A nanobody against a Lysobacter STAS/SEC14 domain-containing protein

The starting design was a 122-residue nanobody that sat across the helices of a STAS/SEC14 domain-containing protein from Lysobacter. All structures and outcomes here were computed, and none was confirmed by experiment.

Target: MDAPKVPFEVTFQLSGKRLRAEISGVHDTWEVMLSRWMDIADEVRRRRPTQLLVVDRMAGNPMAPGDRQRFIAALIGQGLEGVRIAYVEAHDDRIPLAESVEILARERGYAVRVFGNEAAASVWLTYGEE

Starting nanobody: QVQLVESGGGSVQPGESLRLSCQASGRSISTFMMAWYRQAPGKQRELVARILTSGFTRYGDSAWGRFTISRDNTRNTVYLQMTSLNVEDTAVYYCNGIDLASVGFDFFPDYWGRGTQVTVSS

Computed backbone of the complex, before any changes:
């Protein structure tokens, strides 16, 4: 009997200097979230993009109050520093939560912005205004 | 203070099996997210398998269906059982751990072993 697989999938597409990561799944915990971001970091280290587009379609909310700082801290040194990151939140009602994480990440030096749709994210990655 | 030491590497023929071990010292791995990575000559380091504290597993594309990651927290050890080995599996295999209990502003939780060589040749 095989041990259970993580409850998510991440797919990647590289186009020029932009790495697109699409995330899907139905069960999310803090460790599961960290695991999939480690997968993203692994791919960034391998492909060395200058732009990262993350399209997050996960169900559920993995963070308890206070977990946002722990999440940022766990990603320090994993290769995401210096990459322009656009994060697309598929669920409109979660955008304020994602923006609170964006603020903390920018305080730690990440170049990241949150978007409600992929088209806006793509424009920002290309032109970088605002 | 945390040290990860890999063992169990060696030379084998195609189709054979090996079991790698990663012995941790300094801290219990019960709160660690553990993984095996590998790096073949001329290639980038790639994920082989990851095992969460909850027991969930994640396998890299090259390992799917042939390798099994497991952990024994009482022995402070992580294993990689490799079967049906082929020449493309030749690489240095590295143990990696992230101590989820230590993640914070003041700590860098990411630990690596020195690696163990696996060579598959006819």
């Amino acid at each position: 009997m095989d041990a259970p697989k993580v409850p998510f999938e991440v797919t990647f597409q590289l186009s020029g200097k932009r790495l697109r990561a699409e995330i899907s799944g139905v069960h999310d915990t803090w460790e599961v979230m960290l695991s999939r971001w480690m997968d993203i970091a692994d791919e960034v280290r391998r492909r060395r993009p200058t732009q990262l587009l993350v399209v997050d379609r996960m169900a559920g909310n993995p963070m308890a109050p206070g977990d946002r700082q722990r999440f940022i801290a766990a990603l320090i040194g994993q290769g995401l520093e210096g990459v322009r990151i656009a994060y697309v939140e598929a669920h409109d009602d979660r955008i304020p939560l994602a923006e609170s994480v964006e603020i903390l990440a920018r305080e730690r030096g990440y170049a990241v912005r949150v978007f409600g749709n992929e088209a806006a994210a793509s424009v920002w990655l290309t032109y970088g205004e605002e | 203070q945390v040290q990860l030491v890999e063992s169990g590497g060696g030379s084998v023929q195609p189709g054979e099996s090996l079991r790698l071990s990663c012995q941790a010292s300094g801290r219990s791995i019960s709160t660690f997210m553990m993984a095996w990575y590998r790096q073949a000559p001329g290639k980038q380091r790639e994920l082989v398998a990851r095992i969460l504290t909850s027991g969930f597993t994640r396998y890299g594309d090259s390992a799917w269906g042939r390798f099994t990651i497991s952990r024994d927290n009482t022995r402070n050890t992580v294993y990689l059982q490799m079967t049906s080995l082929n020449v493309e599996d030749t690489a240095v295999y590295y143990c990696n751990g992230i101590d989820l209990a230590s993640v914070g502003f003041d700590f860098f939780p990411d630990y690596w072993g020195r690696g163990t060589q696996v060579t598959v040749s006819s």

Numbering runs sequentially along each chain, not by an antibody scheme. The nanobody's CDR2 lay against the target's N-terminal loop and the helix carrying E31, S35 and D39, while CDR3 reached the target helix carrying R70 and A73. Below, residues belong to the nanobody unless marked as the target's. Each step mutated the parent sequence, meaning the best design up to that point.

The first step, D110N, replaced a CDR3 aspartate that hydrogen-bonded to target Q78. The model rated it as likely beneficial for binding, and it was carried forward. N110 only grazed Q78, but D106 gained a salt bridge to target R108, and R50 a hydrogen bond to the backbone of target S35. The benefit may therefore have been indirect.

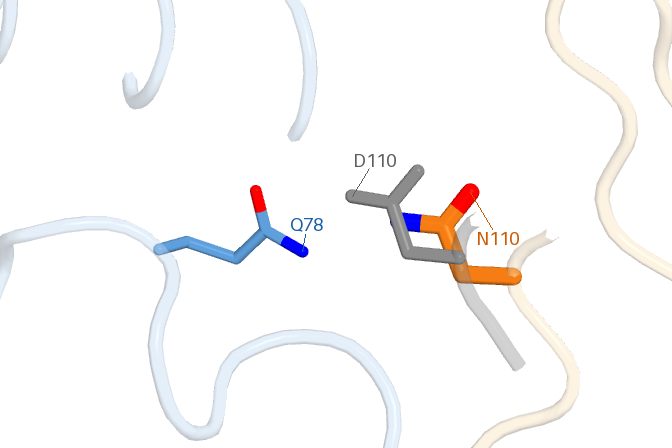
D110N beside target Q78, with the old side chain gray, the new one orange and target residues blue. Here and below, any dashes link polar atoms that lie close in one sampled model; the text goes by what most predictions agree on, which may be fewer bonds.

L52I and G55F changed CDR2, where L52 packed against target V6, E31, V32 and S35, and G55 brushed target A3 and P4. The variant was predicted to lose much of its affinity. It could not be placed reliably on the target. Branching near the backbone at 52 or bulk at 55 could have been responsible.

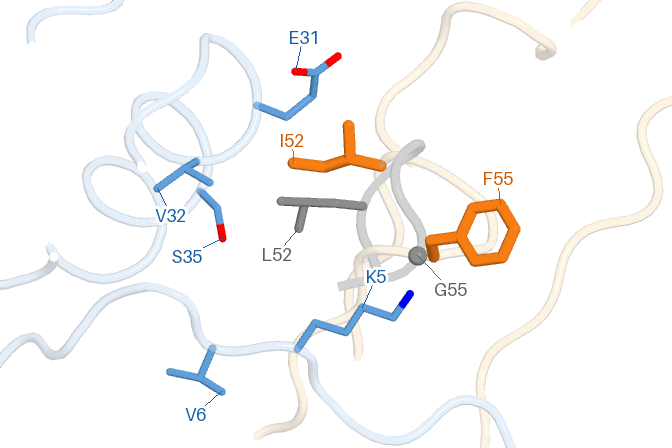
L52I and G55F with target K5, V6, E31, V32 and S35.

Next came S54T, G104S and F108P. S54 had skimmed target E31, G104 had skimmed target A73, and F108 had rested on target A73 and A74. Predicted binding went up, and all three joined the parent sequence. T54 and S104 remained marginal, P108 made no lasting contact, and the new D106 and R50 interactions disappeared. However, V103 now packed on target A73 and A74, and F105 on target I72, suggesting that CDR3 had settled more snugly.

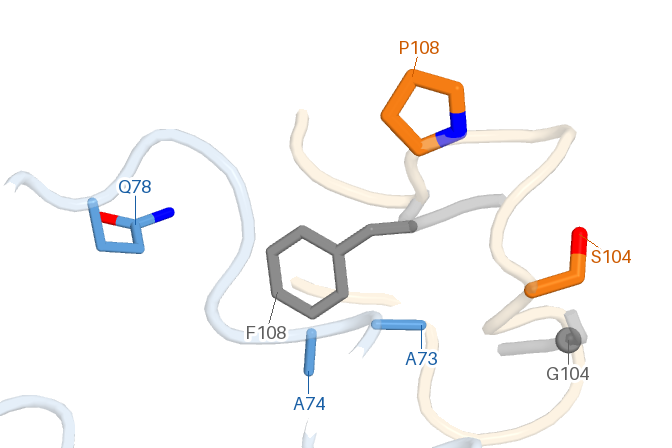
F108P and G104S with target A73, A74 and Q78.

M33R, L52S and F105W altered three packing residues: L52, M33 in CDR1, which lay on target E31, L34 and S35, and F105, which lay on target Q69, I72, A73, I76 and R108. The prediction flagged this variant as probably far looser than the parent sequence. No dependable binding mode emerged, so the mutations could not be judged separately.

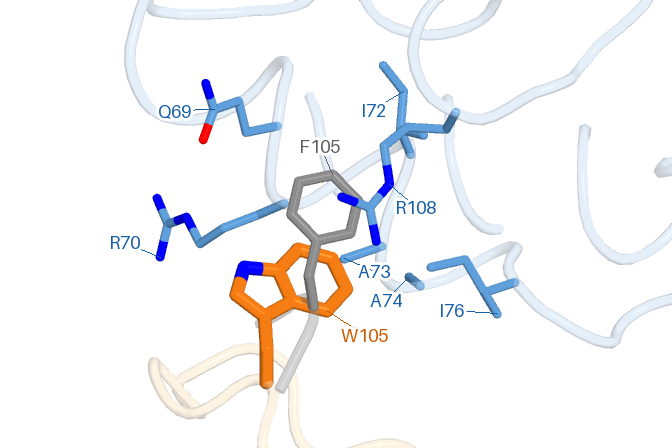
F105W overlaid on the parent's pose, with target Q69, I72, A73, I76 and R108.

R50S, L52N and T53S followed. Besides L52, they replaced R50, which formed salt bridges with target D39 and D42 and leaned on target M38, and T53, which hydrogen-bonded to target E31. The set was judged likely to be very detrimental to binding. The modelled placement was uncertain, plausibly because charge pairing and hydrophobic packing were removed together.

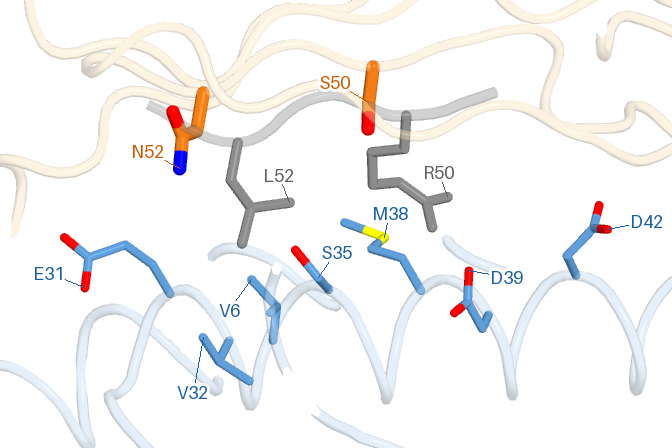
L52N and R50S with target V6, V32, S35, D39 and D42.

In the step combining T54D, P108F and N110G, T54 had been just touching target E31, N110 just touching target Q78, and P108 making no regular contact. The variant was expected to lose considerable affinity. D54 brought a negative charge close to E31, a likely repulsion. F108 regained target A74, but V103 lost target A73, F105 lost target I72 and L52 lost target S35. G110 made no stable contact.

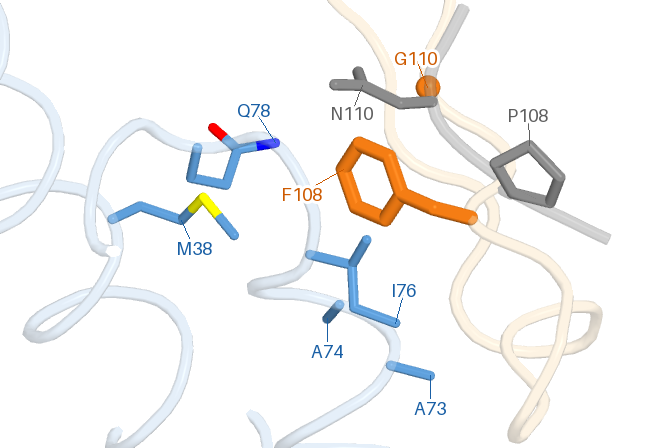
P108F and N110G with target A73, A74, I76 and Q78.

T53V and F105S removed the hydroxyl facing target E31 and the aromatic ring lying near target I72. Computed binding went down. Neither new residue held a contact, and V103 slipped off target A73 and A74. Valine resembles threonine in shape but has no side-chain hydrogen bond to offer, while serine cannot cover a ring's surface, so either may have contributed.

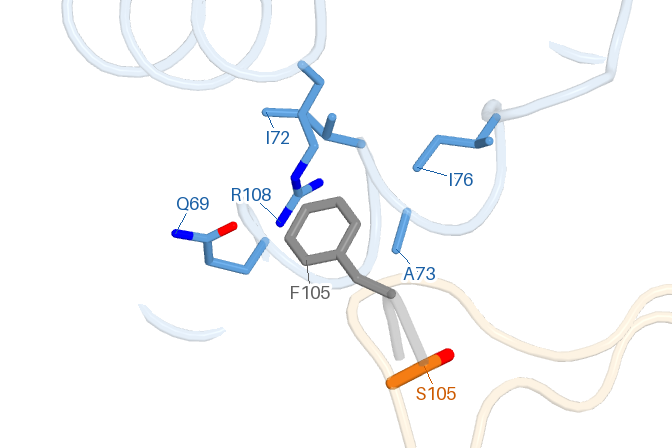
F105S with target Q69, I72, A73, I76 and R108.

R50M, V103Y and S104A changed the arginine paired with target D39 and D42, the valine on target R70, A73 and A74, and the serine at the edge of A73. The model flagged the result as probably much looser. It found no convincing arrangement, perhaps because methionine lacks the charge or because tyrosine crowded the helix.

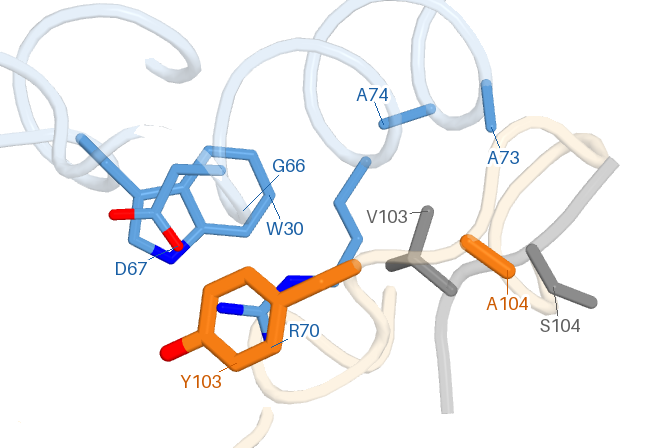
V103Y and S104A overlaid on the parent's pose, with target W30, R70, A73 and A74.

L52A and T54Y shrank the leucine between target V6 and S35 and enlarged the threonine beside target E31. The pair was predicted to be strongly detrimental. Both new residues merely grazed E31, and T57 lost its hydrogen bonds to the backbone of target P4 and V6. New packing by I98 on target L34 and P109 on target A73 and A74 did not compensate. The leucine may help hold CDR2 against the target's N-terminal loop.

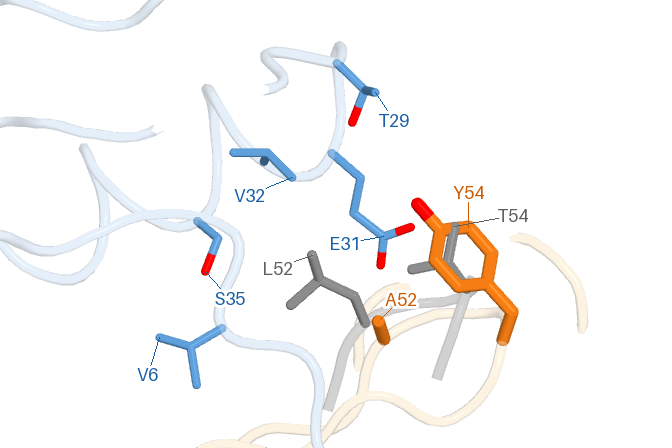
L52A and T54Y with target V6, T29, E31, V32 and S35.

F107H changed a CDR3 residue with no consistent target contact. The variant was expected to keep about the affinity of the parent sequence, and was not adopted. H107 also stayed clear of the target, which probably explains the indifference.

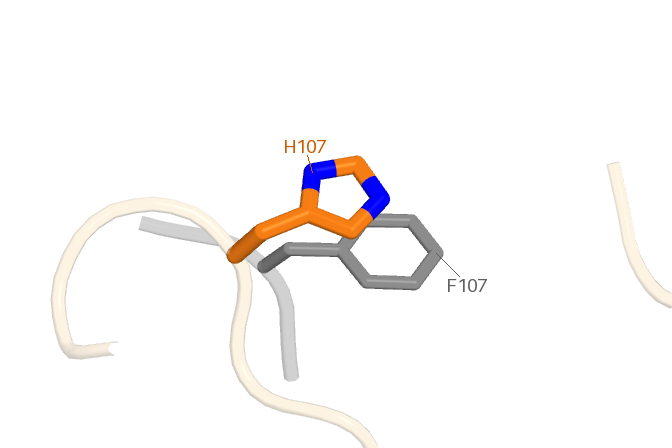
F107H, with no target residue near enough to draw.

L52K changed only the leucine nestled among target V6, E31, V32 and S35. Predicted binding fell sharply, and no trustworthy complex was obtained. Although E31 might seem a partner for lysine, the result suggests that this site needs nonpolar packing more than a charge.

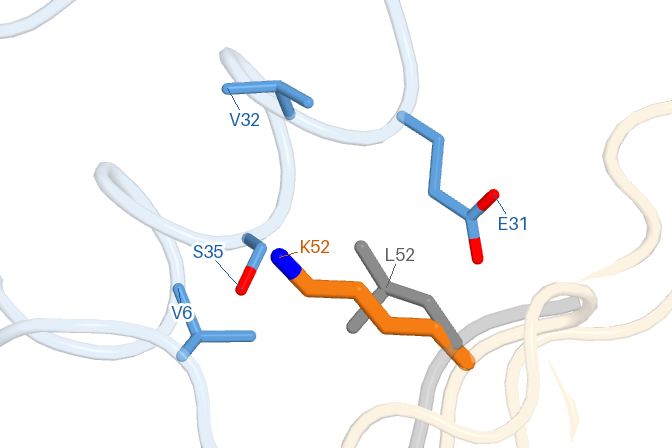
L52K with target V6, E31, V32 and S35.

L52I, T57L and I98P changed that leucine, the threonine bonded to target P4 and V6, and the CDR3 isoleucine on target M38. The combination was flagged as probably far looser in the model. I52 packed only on target E31, P98 left M38, and T53 lost part of its hold on E31. L57 kept the backbone pairing but lacked the hydroxyl's bond to P4. Framework R45 also neared the target's own R45, so repulsion may have added to these losses.

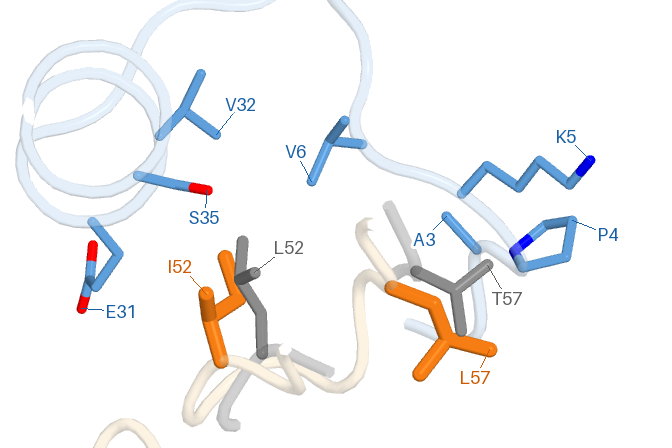
T57L and L52I with target P4, V6, E31, V32 and S35.

L52R and G55V replaced the same leucine and the glycine bordering target A3 and P4. They were computed to be highly detrimental to binding, and left the nanobody without a well-defined position. Arginine probably fitted poorly, as lysine had, though valine may also have strained the CDR2 turn.

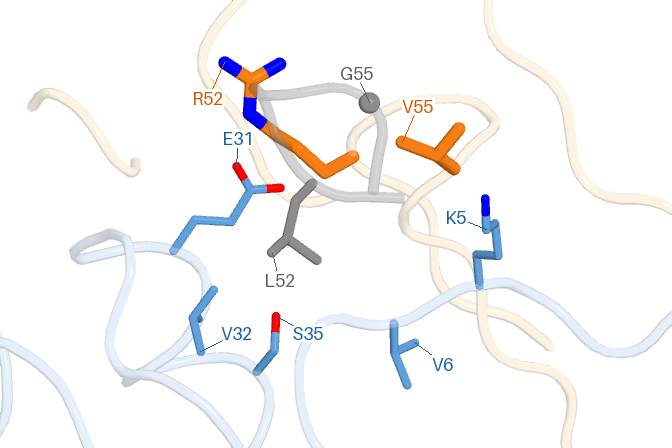
L52R and G55V with target K5, V6, E31, V32 and S35.

R50L, L52N and L100T removed the arginine facing target D39 and D42, the CDR2 leucine, and a CDR3 leucine packed on target W30 and E31. The variant was predicted to suffer a large loss of affinity. Its placement was unreliable, consistent with giving up salt bridges and nonpolar surface at once.

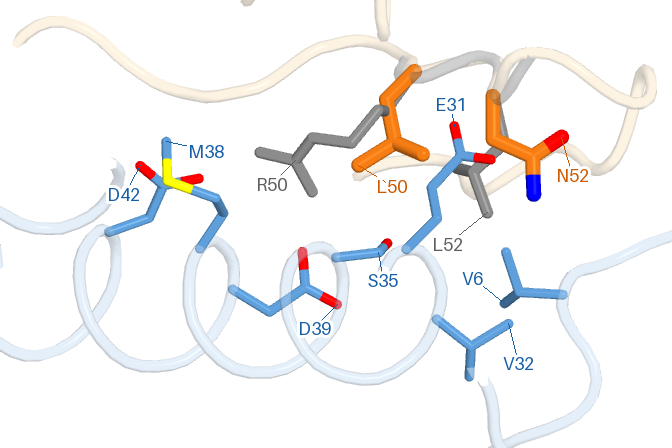
L52N and R50L overlaid on the parent's pose, with target V6, S35, D39 and D42.

T31N in CDR1 and P109G in CDR3 changed residues that had no persistent target contact. Modelled binding went up, and both entered the parent sequence. Neither new residue engaged the target, so the contacts do not explain the gain.

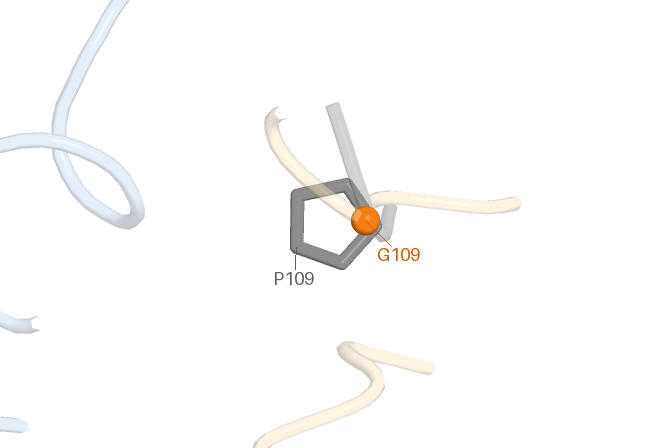
P109G, with no target residue near enough to draw.

G55T and F105Y changed the glycine near target A3 and P4 and the ring on target Q69, I72, A73 and R108. The prediction flagged the pair as probably looser. Y105 kept the ring's contacts, whereas T55 made none, L52 lost target V6, and F56 and T57 each lost a contact with target P4. That pattern points toward position 55, without isolating it.

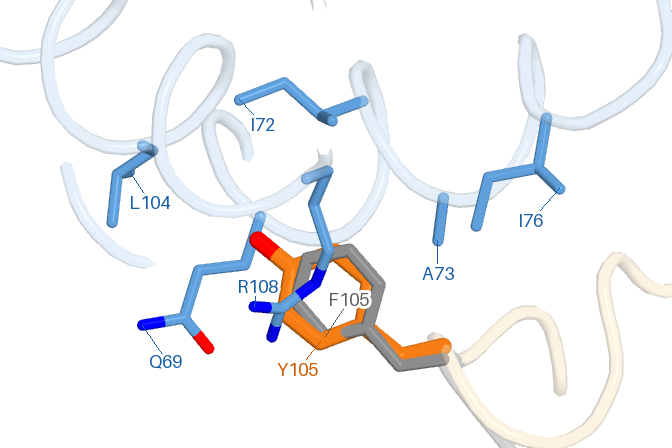
F105Y with target Q69, I72, A73, I76 and R108.

L52Y, R58L and N110L replaced the leucine on target V6, E31 and S35, an arginine that packed on V6 and formed a salt bridge with target D39, and the asparagine grazing target Q78. They were predicted to be severely detrimental. Y52 and R50 hydrogen-bonded to S35, and V103 reached target W30, but Y52 missed V6 and the two new leucines hardly engaged. Losing the salt bridge, the backbone bond from T57 to target P4, and packing by M33 and Y37 probably outweighed those gains.

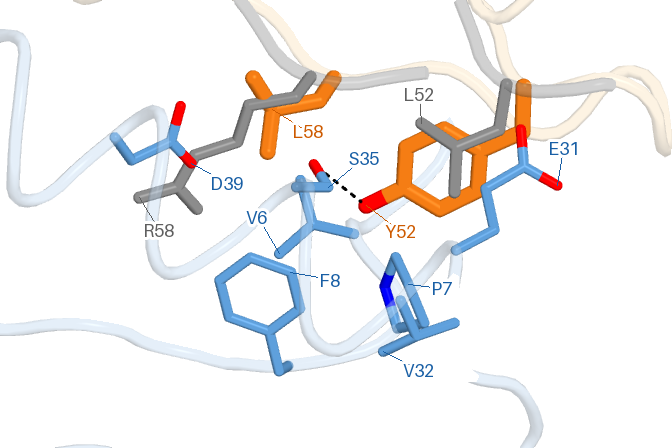
L52Y and R58L with target V6, E31, V32, S35 and D39.

The best design overall carried T31N, S54T, G104S, F108P, P109G and D110N. It was predicted to bind far better than the start, with a confidently modelled interface.

Final nanobody: QVQLVESGGGSVQPGESLRLSCQASGRSISNFMMAWYRQAPGKQRELVARILTTGFTRYGDSAWGRFTISRDNTRNTVYLQMTSLNVEDTAVYYCNGIDLASVSFDFPGNYWGRGTQVTVSS

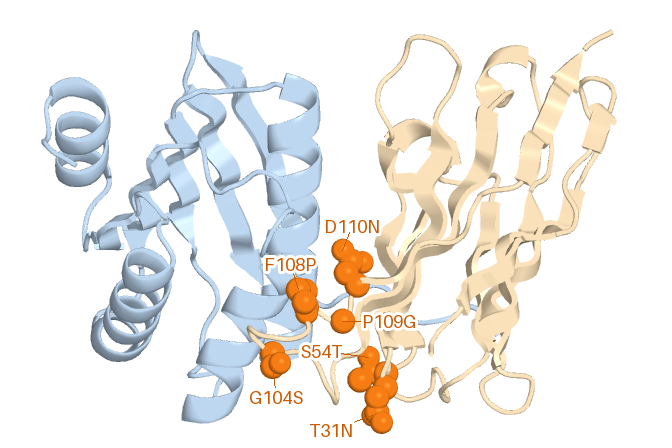
The final complex, with the target pale blue, the nanobody pale orange and side chains that differ from the start as orange spheres.

For this target, the predictions favor preserving the CDR2 core. Leucine at 52 fits between target V6 and the neighboring helix, and every variant replacing it fared far worse, although only lysine was tested alone. The other preferences rest on combined mutations and modelled contacts. They include arginines at 50 and 58 for the target's acidic D39 and D42 patch, threonine at 53 for target E31, glycine at 55, and F56 and T57 along the target's N-terminal loop. Framework Y37 adds a hydrogen bond to D42.

Along the helices, the predictions favor nonpolar side chains at 33, 98 and 100, a compact one at 103 and an aromatic ring at 105. They argue against a positive charge at 52, an acid beside target E31, and removal of the salt bridges. The predicted gains all came from peripheral positions, where the new residues touched the target little or not at all.